Designing a minibinder against bacterial pantoate--beta-alanine ligase

A tyrosine, with acidic, basic and hydrophobic neighbours, marks the site studied here, a patch of strands and loops on bacterial pantoate--beta-alanine ligase (AMP-forming). The binder is a helical protein of 74 residues. All structures and outcomes below are computed predictions rather than laboratory measurements.

Target sequence: MSSRNVYLSPEQRAQSTVLYRALQRAKALVESGERDARKIIAEMQQLIATASEAKIDYIEIVSTKDLQPIERLDGQVLIALAVYFGKARLIDNIILEISGAHVREIAALP

Starting binder: QSEFERAIKVFSRYVRRALRRLRRYRRRNGEDYEEVKERFKRQVELLFDYFSKKFGGRAAEEFLELFEEFLEAV

Predicted structure:
Amino acid sequence: MSSRNVYLSPEQRAQSTVLYRALQRAKALVESGERDARKIIAEMQQLIATASEAKIDYIEIVSTKDLQPIERLDGQVLIALAVYFGKARLIDNIILEISGAHVREIAALP
Amino acid sequence: QSEFERAIKVFSRYVRRALRRLRRYRRRNGEDYEEVKERFKRQVELLFDYFSKKFGGRAAEEFLELFEEFLEAV
Repeated sequence: MSSRNVYLSPEQRAQSTVLYRALQRAKALVESGERDARKIIAEMQQLIATASEAKIDYIEIVSTKDLQPIERLDGQVLIALAVYFGKARLIDNIILEISGAHVREIAALP
Repeated sequence: QSEFERAIKVFSRYVRRALRRLRRYRRRNGEDYEEVKERFKRQVELLFDYFSKKFGGRAAEEFLELFEEFLEAV
């Protein structure tokens, strides 16, 4: 856990799990067949909105080839977010590899 | 060749490519250069955040230096 967590209030620390939960929601949507990046980002935004202390810096879904936004998820994609809790900026991400109907989480950028 | 050293090389590669693309874009006609520059800054920021999360405090200083170098060059 980064040093930024030491500046969070107890309530903010409890809410900070929302980043992980948003990424797991995105992964579940992709596993269920969703490929529209806008819909996935909207679902992540809705989940993060339940955390009253959270202020979104960004949510991005990008191709790992060039790190540019992707409209329909295919191949290797990075799903990433940065969220402020007060002055603390928290970050999290996952990488998914999509091949047709098959989806798996991978550990690192190629 | 540690995973960290490979990550530094990957980050540097993306930064250099971003700078080359920006310089080429500027030389070609310069239209919307500021908008394109902001898009590539977001690309580099995403990568910086990715590696900072992955490698933590030790890595942050090395990646921050590369990130600041990019910001100065654009």

Each mutant is made from, and compared with, the baseline, meaning the best design so far. Substitutions are always in the binder.

1. Q: What does R to V at position 42, in helix 2, do? A: Computed binding goes down sharply. Binder R42 forms a salt bridge with target E60, whereas the valine mutant has no reliable docked structure. A short, uncharged side chain probably cannot replace arginine's reach toward this acidic spot.

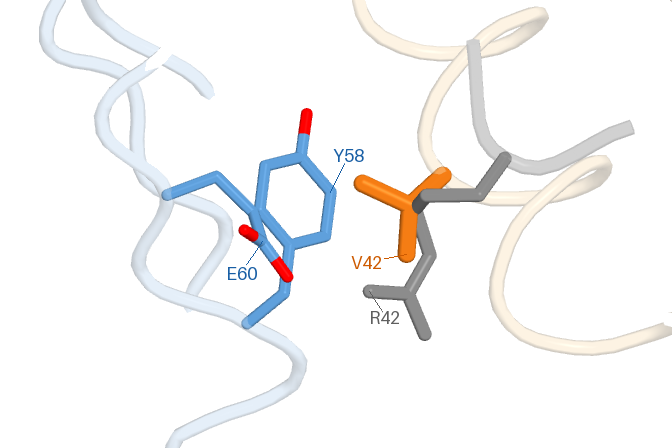
R to V at position 42 near target Y58 and E60, with the old side chain gray, the new one orange and target residues blue. Only one of the repeated predictions is pictured each time, with dashes for its possible hydrogen bonds; the text follows the consensus of the predictions, so the two can differ.

2. Q: How does D to N at position 49, in helix 2, fare? A: It brings a large predicted loss. Binder D49 hydrogen-bonds to target Y58, pairs with target R89 and rests against target I91. Asparagine keeps only the hydrogen bond, and the binder shifts, pulling its Y14 and Q43 off target L67. The two side chains are similar in size, so the negative charge is probably what matters.

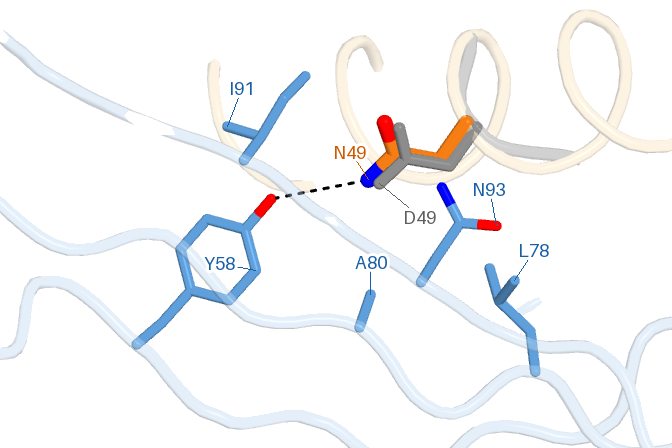
D to N at position 49 near target Y58 and I91, with the old binder overlaid on the new pose.

3. Q: What follows from Y to S at position 50, in helix 2? A: The mutant is predicted to bind far worse. Binder Y50 lies against target L78, N93, I95 and L109 and hydrogen-bonds to the L109 backbone. With serine, no dependable pose emerges. Serine has a hydroxyl too, but presumably lacks the length and surface to span this largely hydrophobic patch.

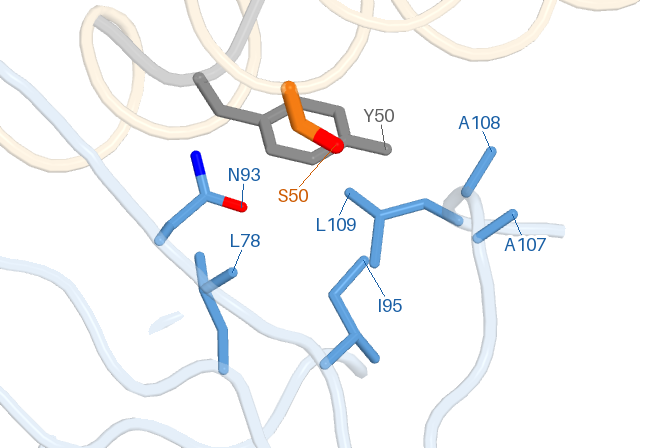
Y to S at position 50 near target L78, N93, I95 and L109.

4. Q: What about V to Y at position 10, in helix 1? A: This is expected to enhance affinity, and the mutant becomes the baseline. Binder V10 has no lasting contact, while tyrosine reaches target P110. Aromatic rings stack well on proline, which may explain the gain. Binder K53 also acquires a salt bridge with target D92, although some contacts elsewhere lapse, including binder F51 with target L109.

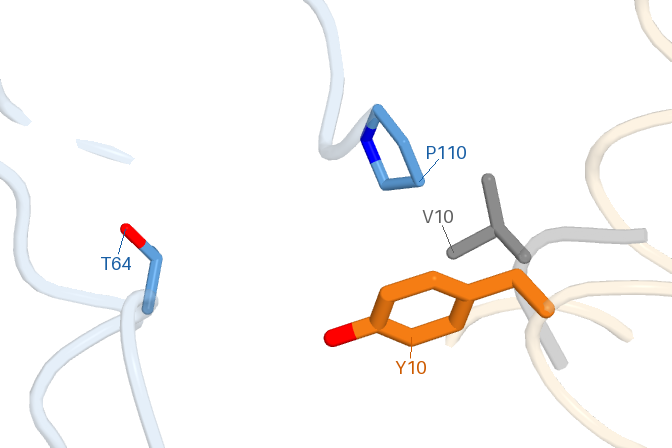
V to Y at position 10 near target T64 and P110.

5. Q: Does G to E at position 57, in helix 3, matter? A: Yes, the mutant is much less likely to bind, by the model. Neither residue touches the target steadily, yet the pose moves. The contacts do not explain this result, though glycine may allow a backbone shape the binder needs.

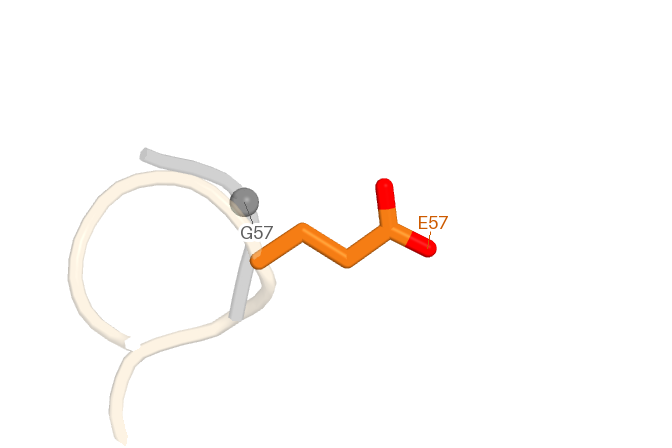
G to E at position 57, with the old binder overlaid on the new pose and no target residue close enough to draw.

6. Q: What is the effect of D to Y at position 49? A: The predicted loss is large. The aspartate's links to target Y58, R89 and I91 give way to a complex that cannot be placed with confidence. As with asparagine, the missing charge is a likely cause, and the bulky ring may add crowding.

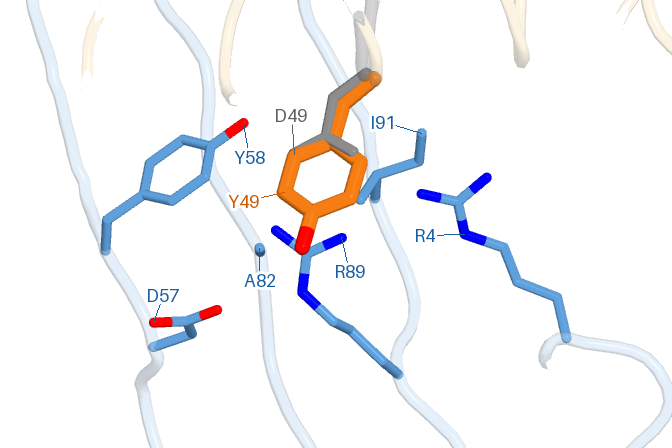
D to Y at position 49 near target Y58, R89 and I91, with the mutant overlaid on the earlier pose.

7. Q: What happens with R to L at position 42, L to D at position 47, Y to M at position 50 and K to L at position 54? A: Computed binding falls steeply. In this baseline, binder R42 pairs with target D57 and leans on target Y58, binder L47 meets target L67, and binder K54 only grazes the target. The mutant has no trustworthy pose. Removing the arginine, losing the tyrosine ring and putting a charge beside a leucine could each hurt, but their effects cannot be separated.

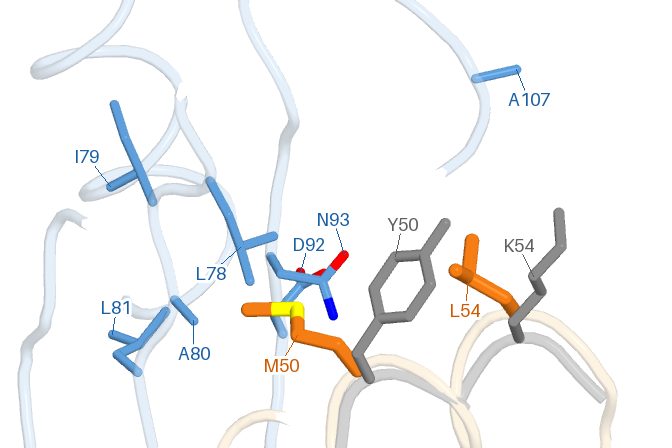
Y to M at position 50 and K to L at position 54 near target L78, N93 and A107, overlaid on the earlier pose.

8. Q: How do Y to F at position 10, R to S at position 39, R to M at position 42 and E to M at position 45 fare together? A: They are expected to reduce affinity greatly, and no convincing pose remains. Binder Y10 normally touches target P110, and binder R39 just brushes target Q68. The mutant gives up the charges that pair binder R42 with target D57 and binder E45 with target R89. That is a plausible cause, though no substitution is isolated.

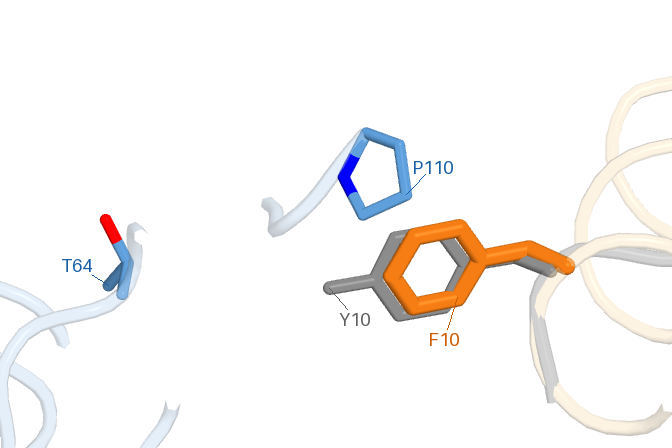
Y to F at position 10 near target T64 and P110, overlaid on the earlier pose.

9. Q: What does Y to L at position 50 do? A: The mutant is predicted to bind much worse. Leucine still touches target L109, but loses target L78, N93 and I95 along with the backbone hydrogen bond. Taken with the serine result, this suggests that neither hydrophobicity nor a hydroxyl is enough, and that tyrosine's full shape counts.

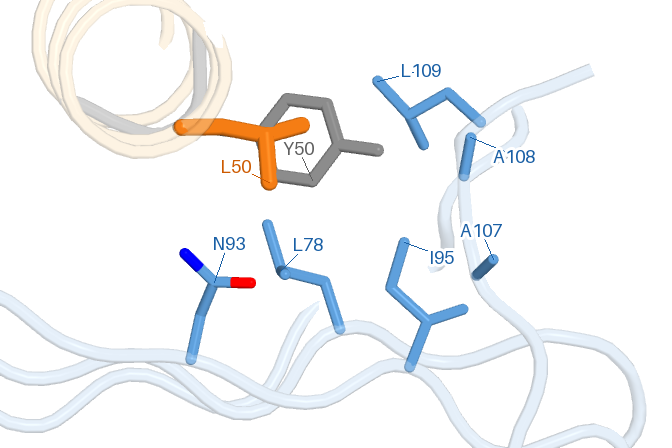
Y to L at position 50 near target L78, N93, I95 and L109.

10. Q: And L to I at position 46, in helix 2? A: Computed binding goes up, making this the baseline. Leucine sits against target E60 and V62, while isoleucine sits against target Y58 and E60. Binder R39 now bridges to target E60 and touches target P69, and binder Y14 hydrogen-bonds to the target D66 backbone, though binder Y50 leaves target L78. Branching closer to the backbone may seat the helix better on the strands.

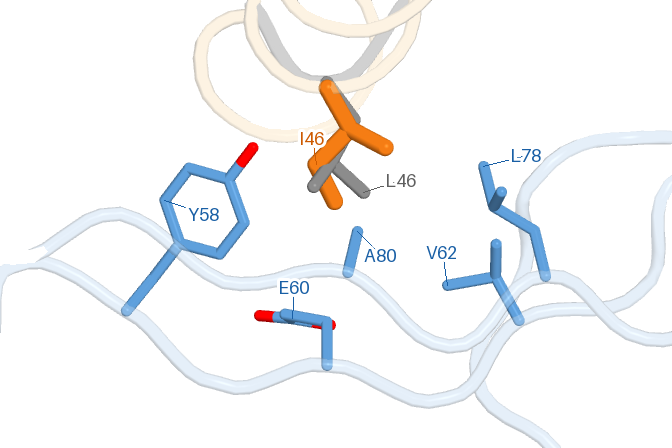
L to I at position 46 near target Y58, E60 and V62.

11. Q: How does Q to L at position 43, in helix 2, compare? A: It gives a predicted loss. Binder Q43 touches target L67 and hydrogen-bonds to target Q68, and leucine keeps only the L67 contact. A bulky, branched, nonpolar side chain may fit poorly beside this partly polar loop.

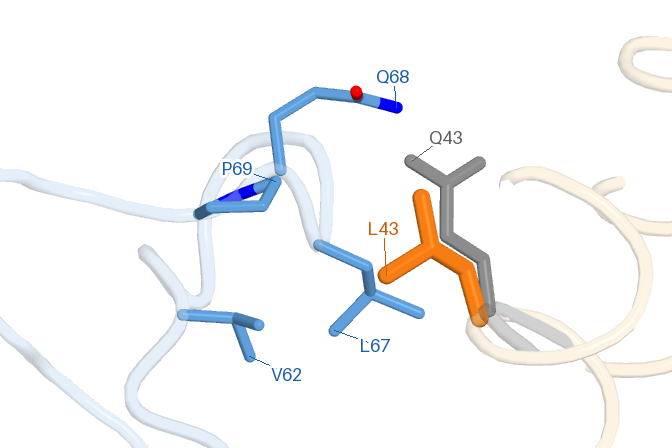
Q to L at position 43 near target L67, Q68 and P69.

12. Q: What comes of Q to S at position 43, F to L at position 51, L to K at position 64 and E to R at position 69? A: Predicted binding is about the same, so the baseline stays. Serine preserves glutamine's contacts with target L67 and Q68 and adds a hydrogen bond to the L67 backbone. Binder position 51 loses only a glancing touch on target L109, and binder positions 64 and 69, in helix 3, have no steady contact either way. Position 43 apparently tolerates a small residue.

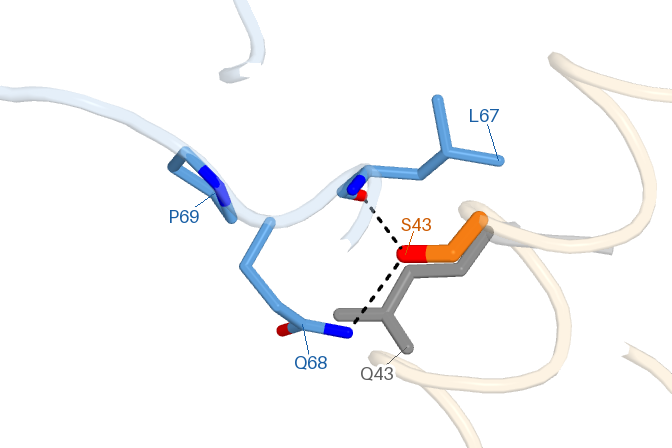
Q to S at position 43 near target L67, Q68 and P69.

13. Q: What about F to Y at position 40, in helix 2? A: Computed binding hardly moves, and the substitution is not kept. Neither ring holds a contact with the target, so the added hydroxyl seems to have little to offer.

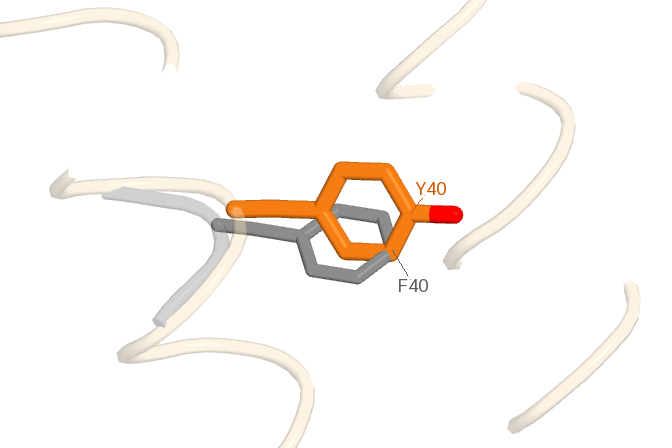
F to Y at position 40, with no target residue close enough to draw.

14. Q: How does D to L at position 49 turn out? A: Predicted affinity drops a long way. Leucine touches target I91 and N93 but forfeits the hydrogen bond to target Y58 and the salt bridge with target R89. The binder shifts, and its Y14 leaves target D66 and L67. Hydrophobic contact appears to be a poor trade for the carboxylate.

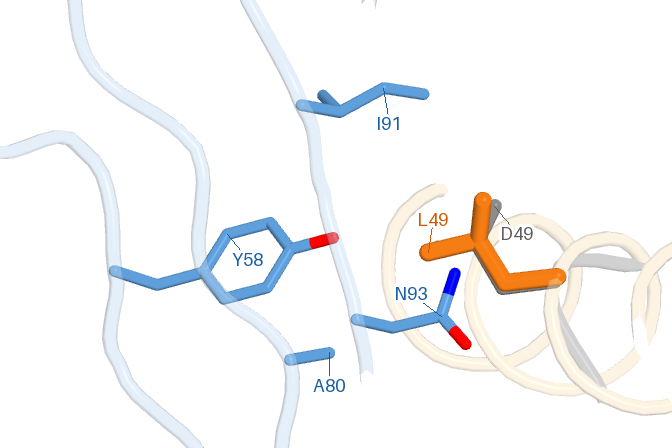
D to L at position 49 near target Y58, I91 and N93, with the old binder overlaid on the new pose.

15. Q: What is the result of Y to F at position 14, V to I at position 15, F to Y at position 40 and Q to A at position 43? A: The mutant is more likely to bind, by the model, and all these substitutions enter the baseline. Binder F14, in helix 1, lies against target D66 and L67 without tyrosine's hydrogen bond. Binder A43 keeps target L67 but gives up the bond to target Q68, which binder Y40 now skims. Binder I15 makes no steady contact, and binder R42 moves from target D57 toward E60. A snugger fit around the loop may be responsible. No single substitution can take the credit, although Y40 alone changes little in mutant 13.

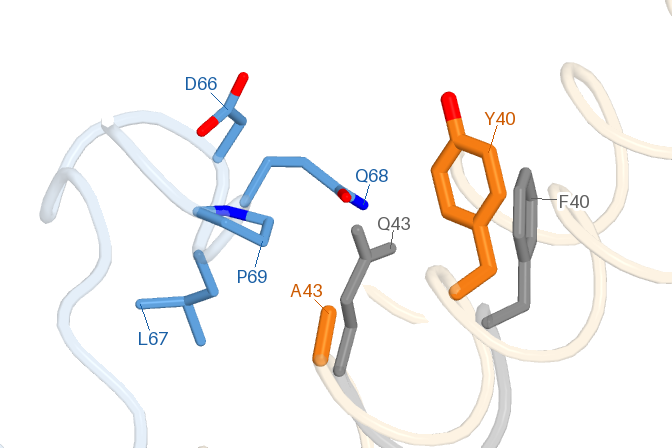
Q to A at position 43 and F to Y at position 40 near target D66, L67 and Q68.

16. Q: What does K to Q at position 53, in helix 2, do? A: Expected affinity is essentially unchanged, and lysine stays. Binder K53 rests on target I91 and forms a salt bridge with target D92, while glutamine retains only I91. This bridge seems to contribute little, perhaps because water competes for it.

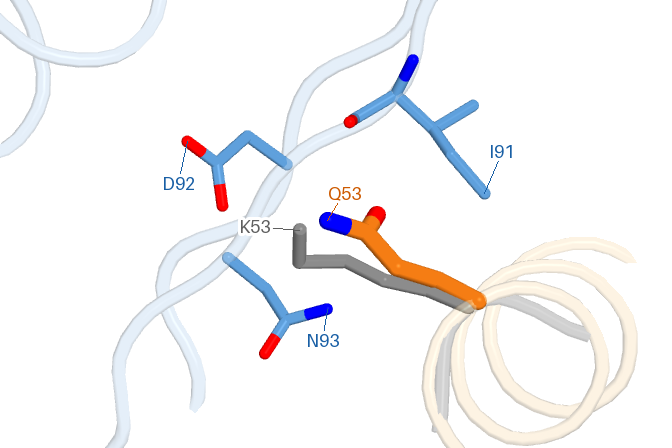
K to Q at position 53 near target I91, D92 and N93.

17. Q: How does R to A at position 39, in helix 2, fare? A: There is no clear predicted gain or loss, so the baseline holds. Alanine gives up the salt bridge with target E60 and the contact with target P69, and merely brushes target Q68. Binder R42, which also pairs with E60 in the baseline, may make this arginine redundant.

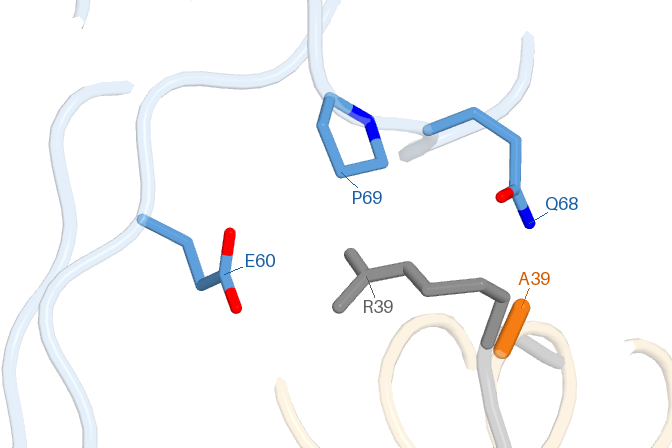
R to A at position 39 near target E60, Q68 and P69.

18. Q: What follows from R to E at position 39, R to Q at position 42, E to Q at position 45 and D to V at position 49? A: The mutant is predicted to bind worse. The original salt bridges to target E60 and R89 disappear, and the binder docks differently. Binder E39 pairs with target R104, binder Q42 hydrogen-bonds to target Q76, binder V49 meets target L67, and binder Q45 has no steady partner. The original charge pattern probably helps orient the helix, though individual effects are unknown.

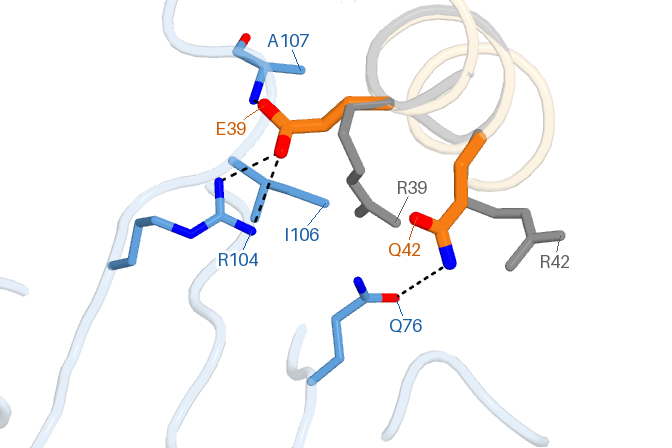
R to E at position 39 and R to Q at position 42 near target Q76, R104 and I106, with the old binder overlaid on the new pose.

19. Q: What is the effect of I to F at position 46? A: Computed binding goes down heavily. Phenylalanine keeps isoleucine's contacts with target Y58 and E60 and adds V62. However, binder R39 loses target E60 and P69, and binder R42 loses target Y58. Since removing R39 costs little by itself, the likelier problem is a ring too large for the helix to settle properly.

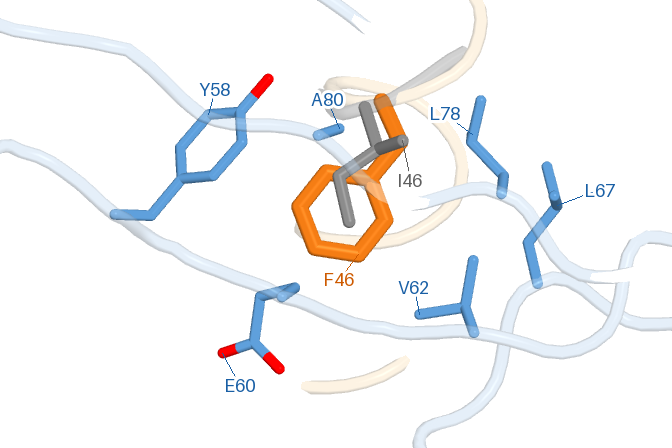
I to F at position 46 near target Y58, E60 and V62.

The best design overall is mutant 15, which is predicted to bind far better than the start and has a confidently modelled interface. It carries Y10, F14, I15, Y40, A43 and I46.

Final binder: QSEFERAIKYFSRFIRRALRRLRRYRRRNGEDYEEVKERYKRAVEILFDYFSKKFGGRAAEEFLELFEEFLEAV

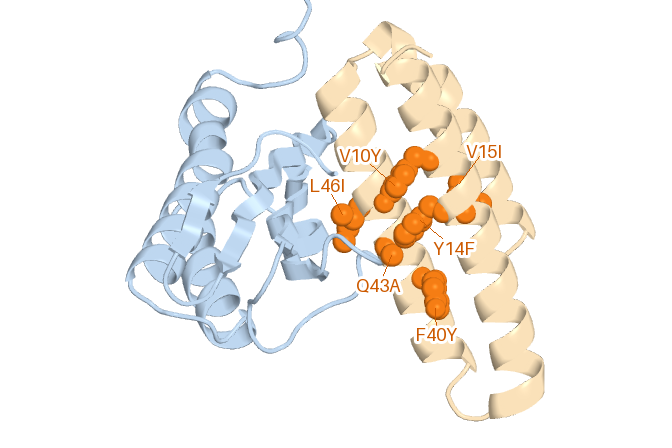
The final complex, with the target pale blue, the binder pale orange and side chains that differ from the start as orange spheres.

The predictions favor a binder whose helix 2 carries most of the interface. They call for arginine at position 42 beside target E60, isoleucine at position 46 against target Y58 and E60, aspartate at position 49 for target Y58 and R89, and tyrosine at position 50 against target I95 and L109. Binder E45 also pairs with target R89, but is never tested alone.

Around target L67, the preferred design has F14, a small residue at position 43 and L47, although the evidence for these comes from combined substitutions. Tyrosine is favored over valine at binder position 10, even though its contact with target P110 is not a steady feature of the final model. Binder positions 39 and 53 tolerate losing their charge individually.

The predictions argue against neutralizing binder position 49, shrinking position 50, or placing valine at 42, leucine at 43, phenylalanine at 46 or glutamate at 57.